# Tuning a nanobody against a grass glutathione transferase

The surface this nanobody covers, on a glutathione transferase from the grass family (Poaceae), is a patchwork of helices and loops bearing both hydrophobic and charged side chains. Every structure and binding change here is computed, not measured.

Target sequence: MAAMKPVLYSAAISSCSYRVRIALSLKGVEYEYRTVEWNDTDYEKINPIKYVPALQDGDILVSDSLAIILYLEDKYPQHPLLPQDLKRKALNLQIANIVCSSIQPLQCYAVIGLIKGKLGPDESLQIVHHYIDKGFRAIEKLLEGCDSKFATGDEVQLADVFLAPQIHAGVTRFDIDMSKYPHLERFYKAYMEIPAFQAARPENQPDAPSLRQ

Starting nanobody: EVQVVESGGGLVQPGGSLRLSCAASGFTGSMDKKDVAWYRQAPGNQHERVAIILILGITHYRDSVKGRFTISRDNAKNTGYLQMNSLKSEDTAVYYCATVEPDFDPDGVPKTYWGQGTQVTVSS

Here is the predicted structure of the unmutated complex.
């Protein structure tokens, strides 16, 4: 049966959307990529907070990248992103939540634009740097003694799906020096070799600068 | 409606200079509230990013243009610029301005807008 593909509402530069693009690619799930038009009043029906990403899969509609990926874990069980081992599962969720609760909200365009408008660009950048550093140092501490290929083992899991977009944003948008975070730096180099992470990169999306006119 | 328009291209001899301009309208209007990037495409080649100035002022340049090109913006004129000095024949291309309209309103989603391009030709 040629079922309708899930629809991902995404922006190329959104690190939250990047997380879901990685998950879909790892699971081999074909999807329709959809951008949101500026001031699209219909988008509030898709996501009341009006952010990306949001996923529509038939009559299922879910937003927020963590919620979306947990939905995908149940719907598409191939390439599981959460291990059954309770300790490793808890660590994956902890790292993902540090990224989505403690780091990324302080660097989104809306927030950095507001801080820049009130305090100037230097103060806005200092605040972003502070919270990236705080979160990355906490994650480095959680990974003390880690020698695995990825954050919680030798297979890509949920923590890695959240880390790759956060590190990419830190490096490419905020000039974060990853040499201060040796585990994260090592993982990021490994992520950049994975086809699913490459396919999900911001520059490879339909709404990014592209080779076609 | 959002519009991005480039200007300032032309014919110039090797070693010469040009300044490209990028005007954006139809949203907040302030160029300093956007990421502004310049891309170029020579015939038969892929688009390549030449320079970017991010919303907080961080700039990045392609290695082949570092020291020769300078990206900037002027909020009073709502215009982005690419100053191109010491031009070489390999800089010949159509240059495109791209802007990312940031979401200062929680109701919006960041979106990339492209201009139609301006031709730069460097030849004797």
């Amino acid at each position: 049966m040629a079922a309708m593909k899930p629809v991902l509402y995404s922006a190329a530069i959104s690190s939250c959307s990047y997380r879901v693009r990685i998950a879909l690619s790892l699971k081999g799930v074909e999807y329709e990529y959809r951008t949101v038009e500026w001031n699209d009043t219909d988008y509030e029906k898709i996501n009341p907070i009006k952010y990306v990403p949001a996923l529509q899969d038939g009559d299922i509609l879910v937003s927020d990248s963590l919620a979306i990926i947990l939905y995908l874990e149940d719907k598409y069980p191939q390439h599981p992103l959460l291990p059954q081992d309770l300790k490793r599962k808890a660590l994956n969720l902890q790292i993902a939540n540090i990224v989505c609760s403690s780091i990324q909200p302080l660097q989104c365009y809306a927030v950095i634009g507001l801080i820049k408008g009130k305090l100037g660009p230097d103060e806005s950048l200092q605040i972003v740097h502070h919270y990236i550093d705080k979160g990355f140092r906490a994650i480095e501490k959680l990974l003390e003694g880690c020698d695995s290929k990825f954050a919680t083992g030798d297979e890509v899991q949920l923590a890695d799906v959240f880390l790759a977009p956060q590190i990419h944003a830190g490096v490419t948008r905020f000039d974060i020096d990853m040499s201060k975070y040796p585990h994260l730096e090592r993982f990021y180099k490994a992520y950049m070799e994975i086809p699913a992470f490459q396919a999900a990169r911001p520059e490879n999306q339909p709404d990014a600068p592209s080779l076609r006119q | 409606e959002v519009q991005v328009v480039e200007s300032g291209g032309g014919l110039v001899q090797p070693g010469g200079s040009l300044r490209l301009s990028c005007a954006a309208s139809g949203f907040t209007g302030s160029m300093d509230k956007k990421d502004v990037a310049w891309y170029r495409q020579a015939p038969g080649n892929q688009h390549e990013r030449v320079a970017i100035i991010l919303i907080l002022g961080i700039t990045h340049y392609r290695d082949s243009v570092k020291g020769r090109f300078t990206i900037s913006r002027d909020n009073a004129k709502n215009t982005g610029y690419l100053q191109m000095n010491s031009l070489k024949s390999e800089d010949t291309a159509v240059y495109y301005c791209a802007t990312v309209e940031p979401d200062f309103d929680p109701d919006g989603v960041p979106k990339t807008y492209w201009g139609q391009g301006t031709q730069v030709t460097v030849s004797s």

Numbering runs sequentially along each chain, without an antibody scheme. Each round mutates the incumbent, the best design so far.

## Round 1: L54S+E101D

Problem: What follows from shortening one side chain in CDR2 and another in CDR3?

Solution: A large predicted loss. Binder L54 rests against target R173, while binder E101 has no stable partner. The variant cannot be placed reliably; lost leucine packing may matter, but the two mutations cannot be separated.

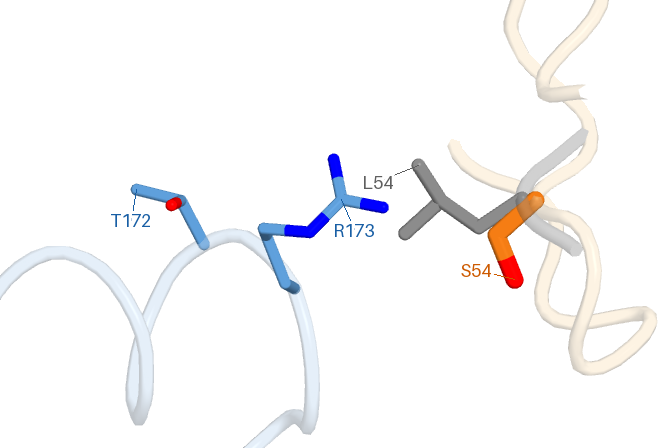
L54S overlaid on the incumbent's pose near target T172 and R173, with the old side chain gray, the new one orange and target residues blue. Only one of the repeated predictions is pictured each time, with dashes for its possible hydrogen bonds; the description keeps to bonds found in a majority of the models.

## Round 2: V100I

Problem: How does one extra carbon fare at this CDR3 position?

Solution: Predicted affinity decreases sharply. The valine sits against target I13 and Y109. Isoleucine may crowd that spot, though there is no dependable pose to confirm it.

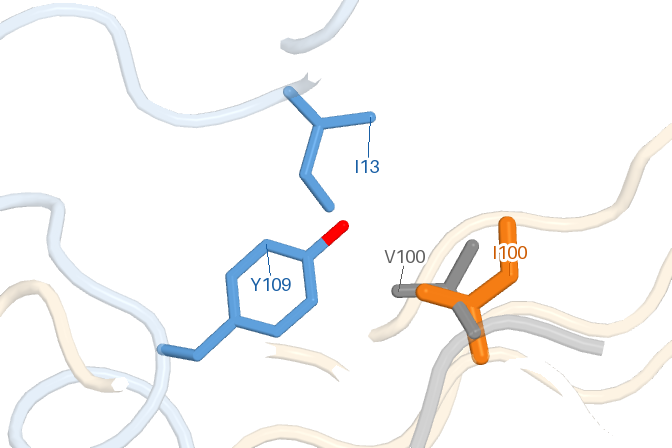
V100I beside target I13 and Y109.

## Round 3: P106I

Problem: What if a CDR3 proline becomes isoleucine?

Solution: This is predicted to improve binding, and P106I is carried forward. Proline only grazes target I49 and K50, whereas isoleucine nestles against V36, D40, Y43 and K50, plausibly burying more nonpolar surface.

The pose also shifts. Binder D35 gives up target Y109 and R173, while binder D32 gains a salt bridge to target K116, and binder E101 a backbone hydrogen bond to target W38.

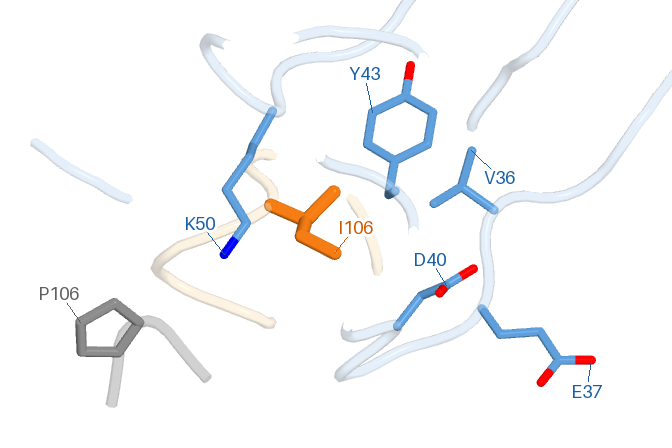
P106I near target V36, D40, Y43 and K50, with the earlier binder overlaid on the variant's pose.

## Round 4: D107L

Problem: Can leucine stand in for a similarly shaped CDR3 aspartate?

Solution: The swap is computed to be highly unfavorable. The aspartate touches target Y51, C108 and Y109 and hydrogen-bonds to the backbone of Y109 and A110. Leucine's side chain cannot make those bonds, which may be why no convincing pose emerges.

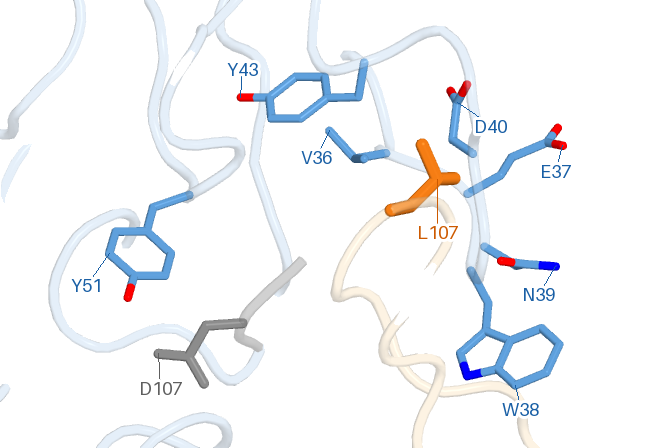
D107L overlaid on the incumbent's pose, with target V36 through D40, Y43 and Y51.

## Round 5: D107V

Problem: What about the smaller valine at that position?

Solution: It is predicted to bind far worse, and its placement is uncertain. Trimming the hydrophobic group is no remedy, which points toward the missing carboxylate.

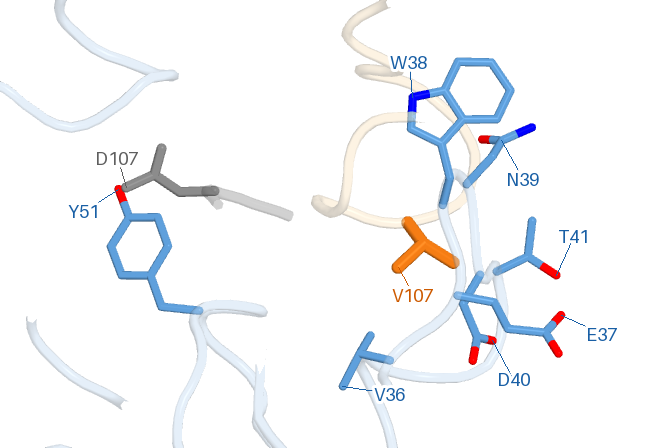
D107V overlaid on the incumbent's pose, with target V36 through T41 and Y51.

## Round 6: K111E

Problem: What does reversing a charge late in CDR3 do?

Solution: Predicted affinity decreases. Both side chains lie against target W38, so that contact does not explain it. The cost may arise elsewhere: binder D32 loses its salt bridge, and binder V109 parts from target E37 and W38.

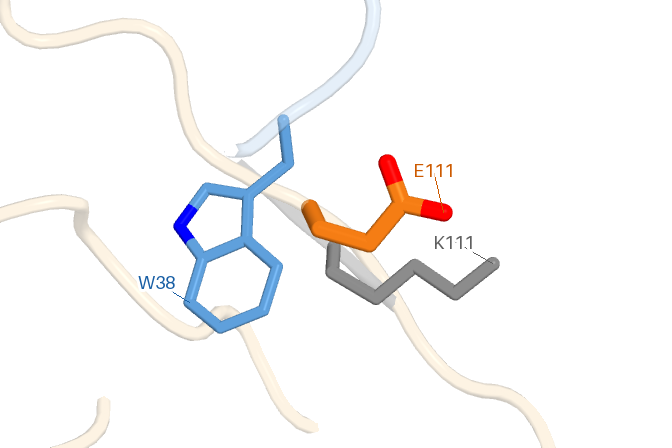
K111E beside target W38.

## Round 7: I106W

Problem: How does tryptophan compare with the newly installed CDR3 isoleucine?

Solution: It is predicted to impair binding. Tryptophan adds packing and a hydrogen bond at target W38 but gives up target V36. The bonds gained by binder D32 and E101 in round 3 vanish, suggesting that the bulky ring unsettles the wider interface.

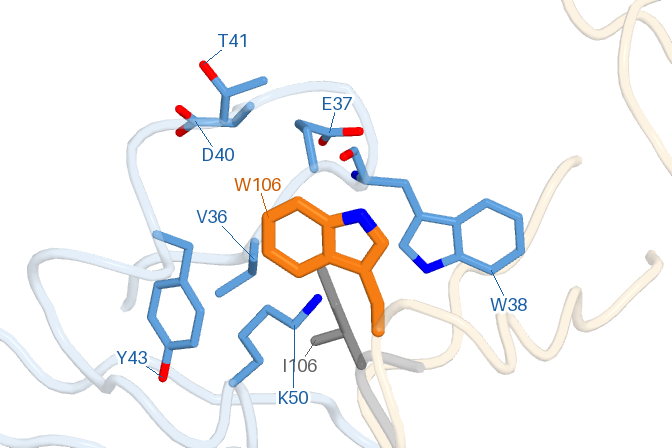
I106W among target V36, W38, D40, Y43 and K50.

## Round 8: D107Y

Problem: Can tyrosine, with its hydroxyl, replace the CDR3 aspartate?

Solution: The predicted loss is large, and no trustworthy pose results. A hydroxyl on a long ring probably cannot reproduce aspartate's compact bonds to the backbone of target Y109 and A110.

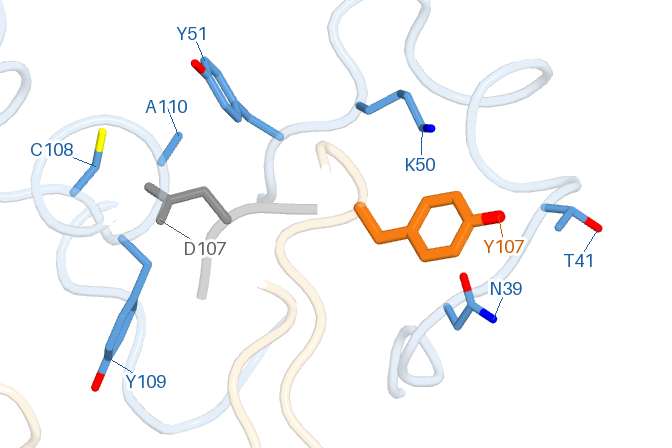
D107Y overlaid on the incumbent's pose near target Y51, C108, Y109 and A110.

## Round 9: E101M

Problem: What happens when a CDR3 glutamate becomes uncharged methionine?

Solution: The change is computed to be unfavorable. Methionine still touches target W38, but the backbone hydrogen bond to it disappears as the pose shifts, and binder D32 loses its salt bridge. Glutamate may help hold the loop in position.

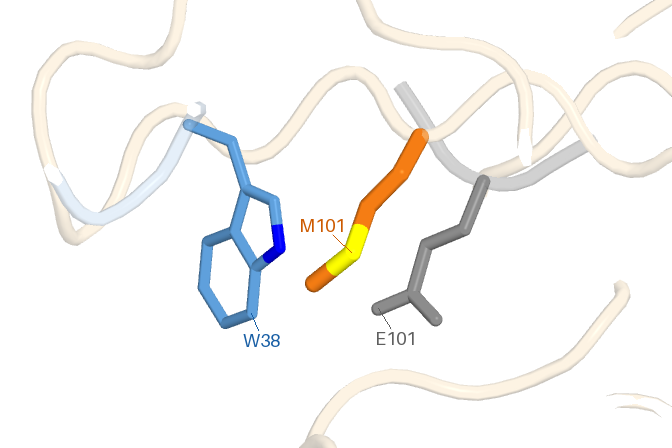
E101M beside target W38.

## Round 10: I58V+D105E

Problem: How do a smaller CDR2 hydrophobe and a longer CDR3 acid fare together?

Solution: Predicted affinity increases, and both mutations join the incumbent. Valine keeps isoleucine's contacts with target L125 and D175 and adds F174. Glutamate preserves the salt bridge to target K50 but loses aspartate's packing there. Either mutation could be responsible.

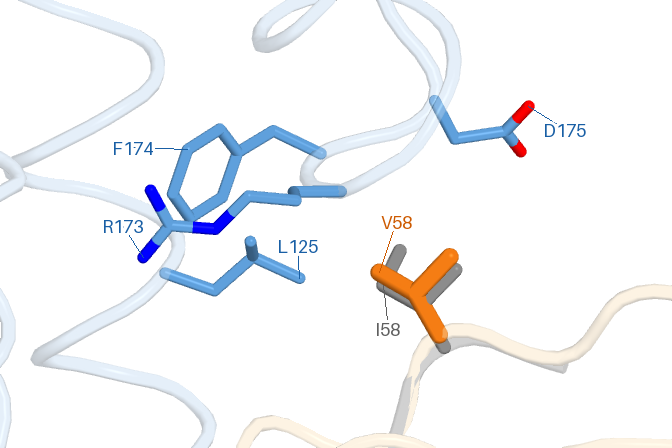
I58V near target L125, R173, F174 and D175.

## Round 11: D107I

Problem: Does isoleucine suit position 107 in the updated CDR3?

Solution: It is predicted to bind much worse. Its backbone bonds to that of target K50 and V52, and it touches Y51, C108 and A110. These contacts apparently cannot replace aspartate's hydrogen bonds to target Y109 and A110.

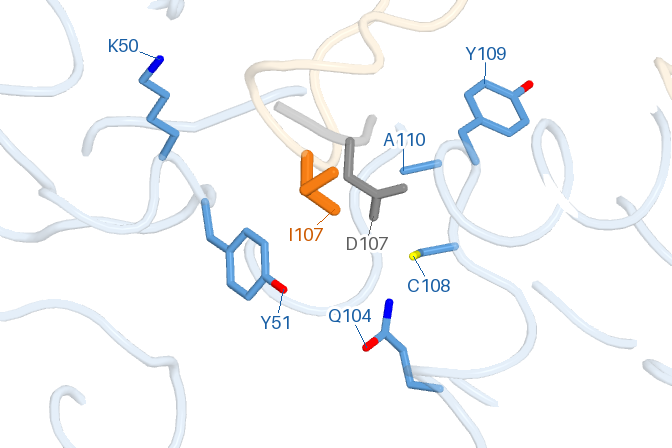
D107I near target K50, Y51, C108, Y109 and A110.

## Round 12: V58Y+K111F

Problem: What comes of adding aromatic rings to CDR2 and CDR3?

Solution: Predicted affinity decreases steeply. In the incumbent, the valine meets target L125, F174 and D175, and the lysine meets target W38. Either ring might fit poorly, but without a reliable pose the cause stays open.

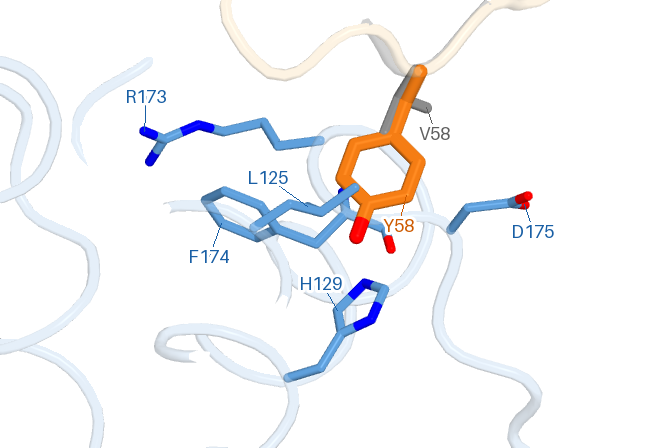
V58Y overlaid on the incumbent's pose near target L125, H129, F174 and D175.

## Round 13: L56H

Problem: How does histidine do in place of this CDR2 leucine?

Solution: It is predicted to impair binding severely. Leucine lies among target I112, K116, P121, S124 and L125, a largely nonpolar helical patch that probably disfavors a polar ring. The variant has no settled placement.

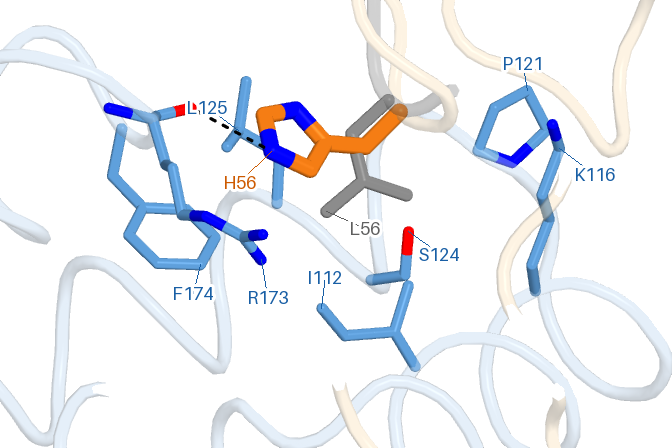
L56H near target I112, K116, P121, S124 and L125.

## Round 14: I55V+D107V

Problem: What if valine at CDR3 position 107 is paired with another in CDR2?

Solution: The pair is computed to be strongly unfavorable. Binder V55 trades target Y109 and I112 for K116. Binder V107 makes backbone bonds to target K50 and V52 but lacks aspartate's bonds. Round 5 suggests D107V could suffice for the loss, leaving the effect of I55V unknown.

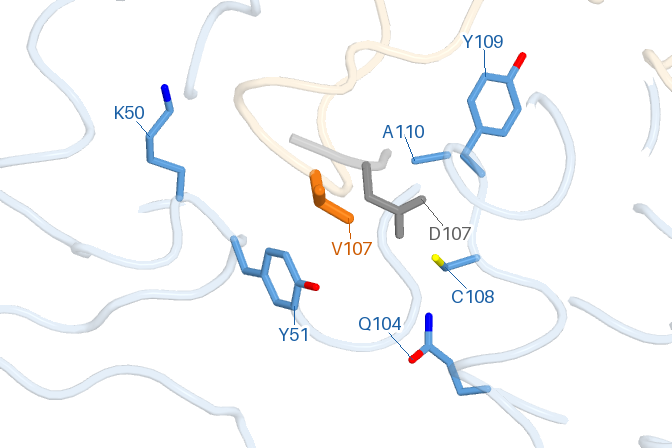
D107V near target K50, Y51, C108, Y109 and A110.

## Round 15: L56F+G108N

Problem: What does enlarging both a CDR2 leucine and a CDR3 glycine do?

Solution: It brings a large predicted loss, with no credible pose. Phenylalanine may overfill leucine's place by target I112 and L125. Alternatively, asparagine may not fit where glycine skims target A11, I13, S14 and Y109.

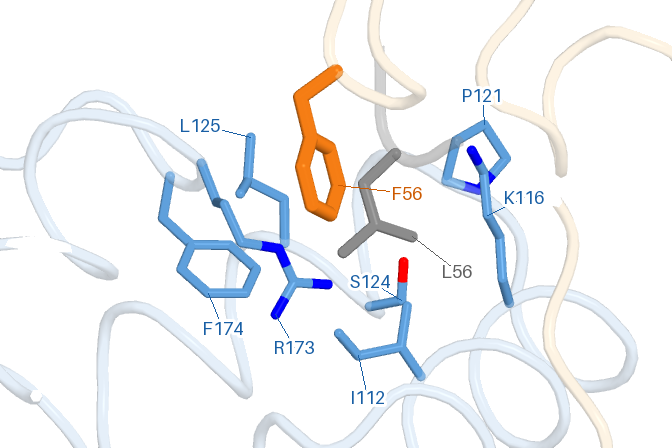
L56F near target I112, K116, P121, S124 and L125.

## Round 16: P110V

Problem: What if valine replaces a proline late in CDR3?

Solution: A predicted gain, so P110V is kept. Both residues contact target I13, so the benefit may come from letting the loop adjust. Binder V109 regains target W38 and binder I55 a backbone bond to target K116, although binder D107 loses some packing.

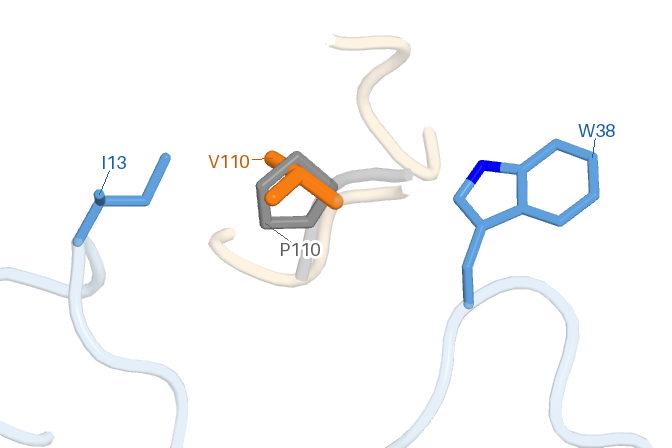
P110V with target I13 and W38.

## What the target wants

The best design carries I58V+D105E+P106I+P110V and is predicted to bind far better than the start, with a confidently modelled interface.

Final nanobody: EVQVVESGGGLVQPGGSLRLSCAASGFTGSMDKKDVAWYRQAPGNQHERVAIILILGVTHYRDSVKGRFTISRDNAKNTGYLQMNSLKSEDTAVYYCATVEPDFEIDGVVKTYWGQGTQVTVSS

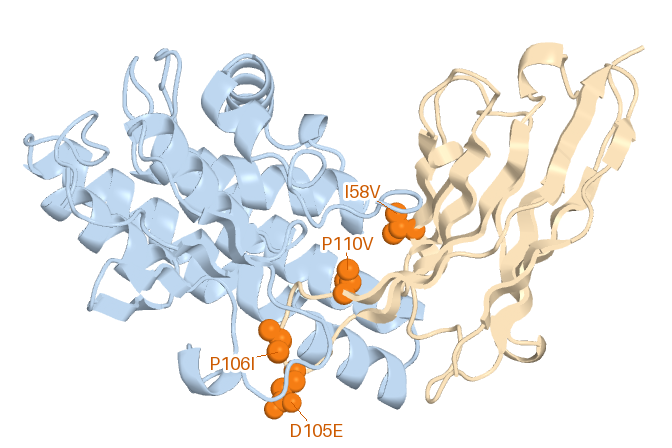
The final complex, with the target pale blue, the binder pale orange and mutated side chains as orange spheres.

In the binder's CDR3, the predictions favor aspartate at 107, hydrogen-bonded to the backbone of target Y109, and isoleucine at 106 against target V36, Y43 and K50. They also favor an acid at 105 facing target K50, glutamate at 101 and lysine at 111 beside target W38, and valines at 100 and 110. In CDR2, they favor aliphatic side chains at 54, 55, 56 and 58, covering the target helices around I112, L125 and R173, with CDR1's D32 pairing with target K116.

The predictions argue against hydrophobic or aromatic replacements at 107, histidine at 56, isoleucine at 100, tryptophan at 106, methionine at 101 and charge reversal at 111. Aromatic rings at 58 and 111 and phenylalanine at 56 are also suspect, though each is tried only alongside another mutation.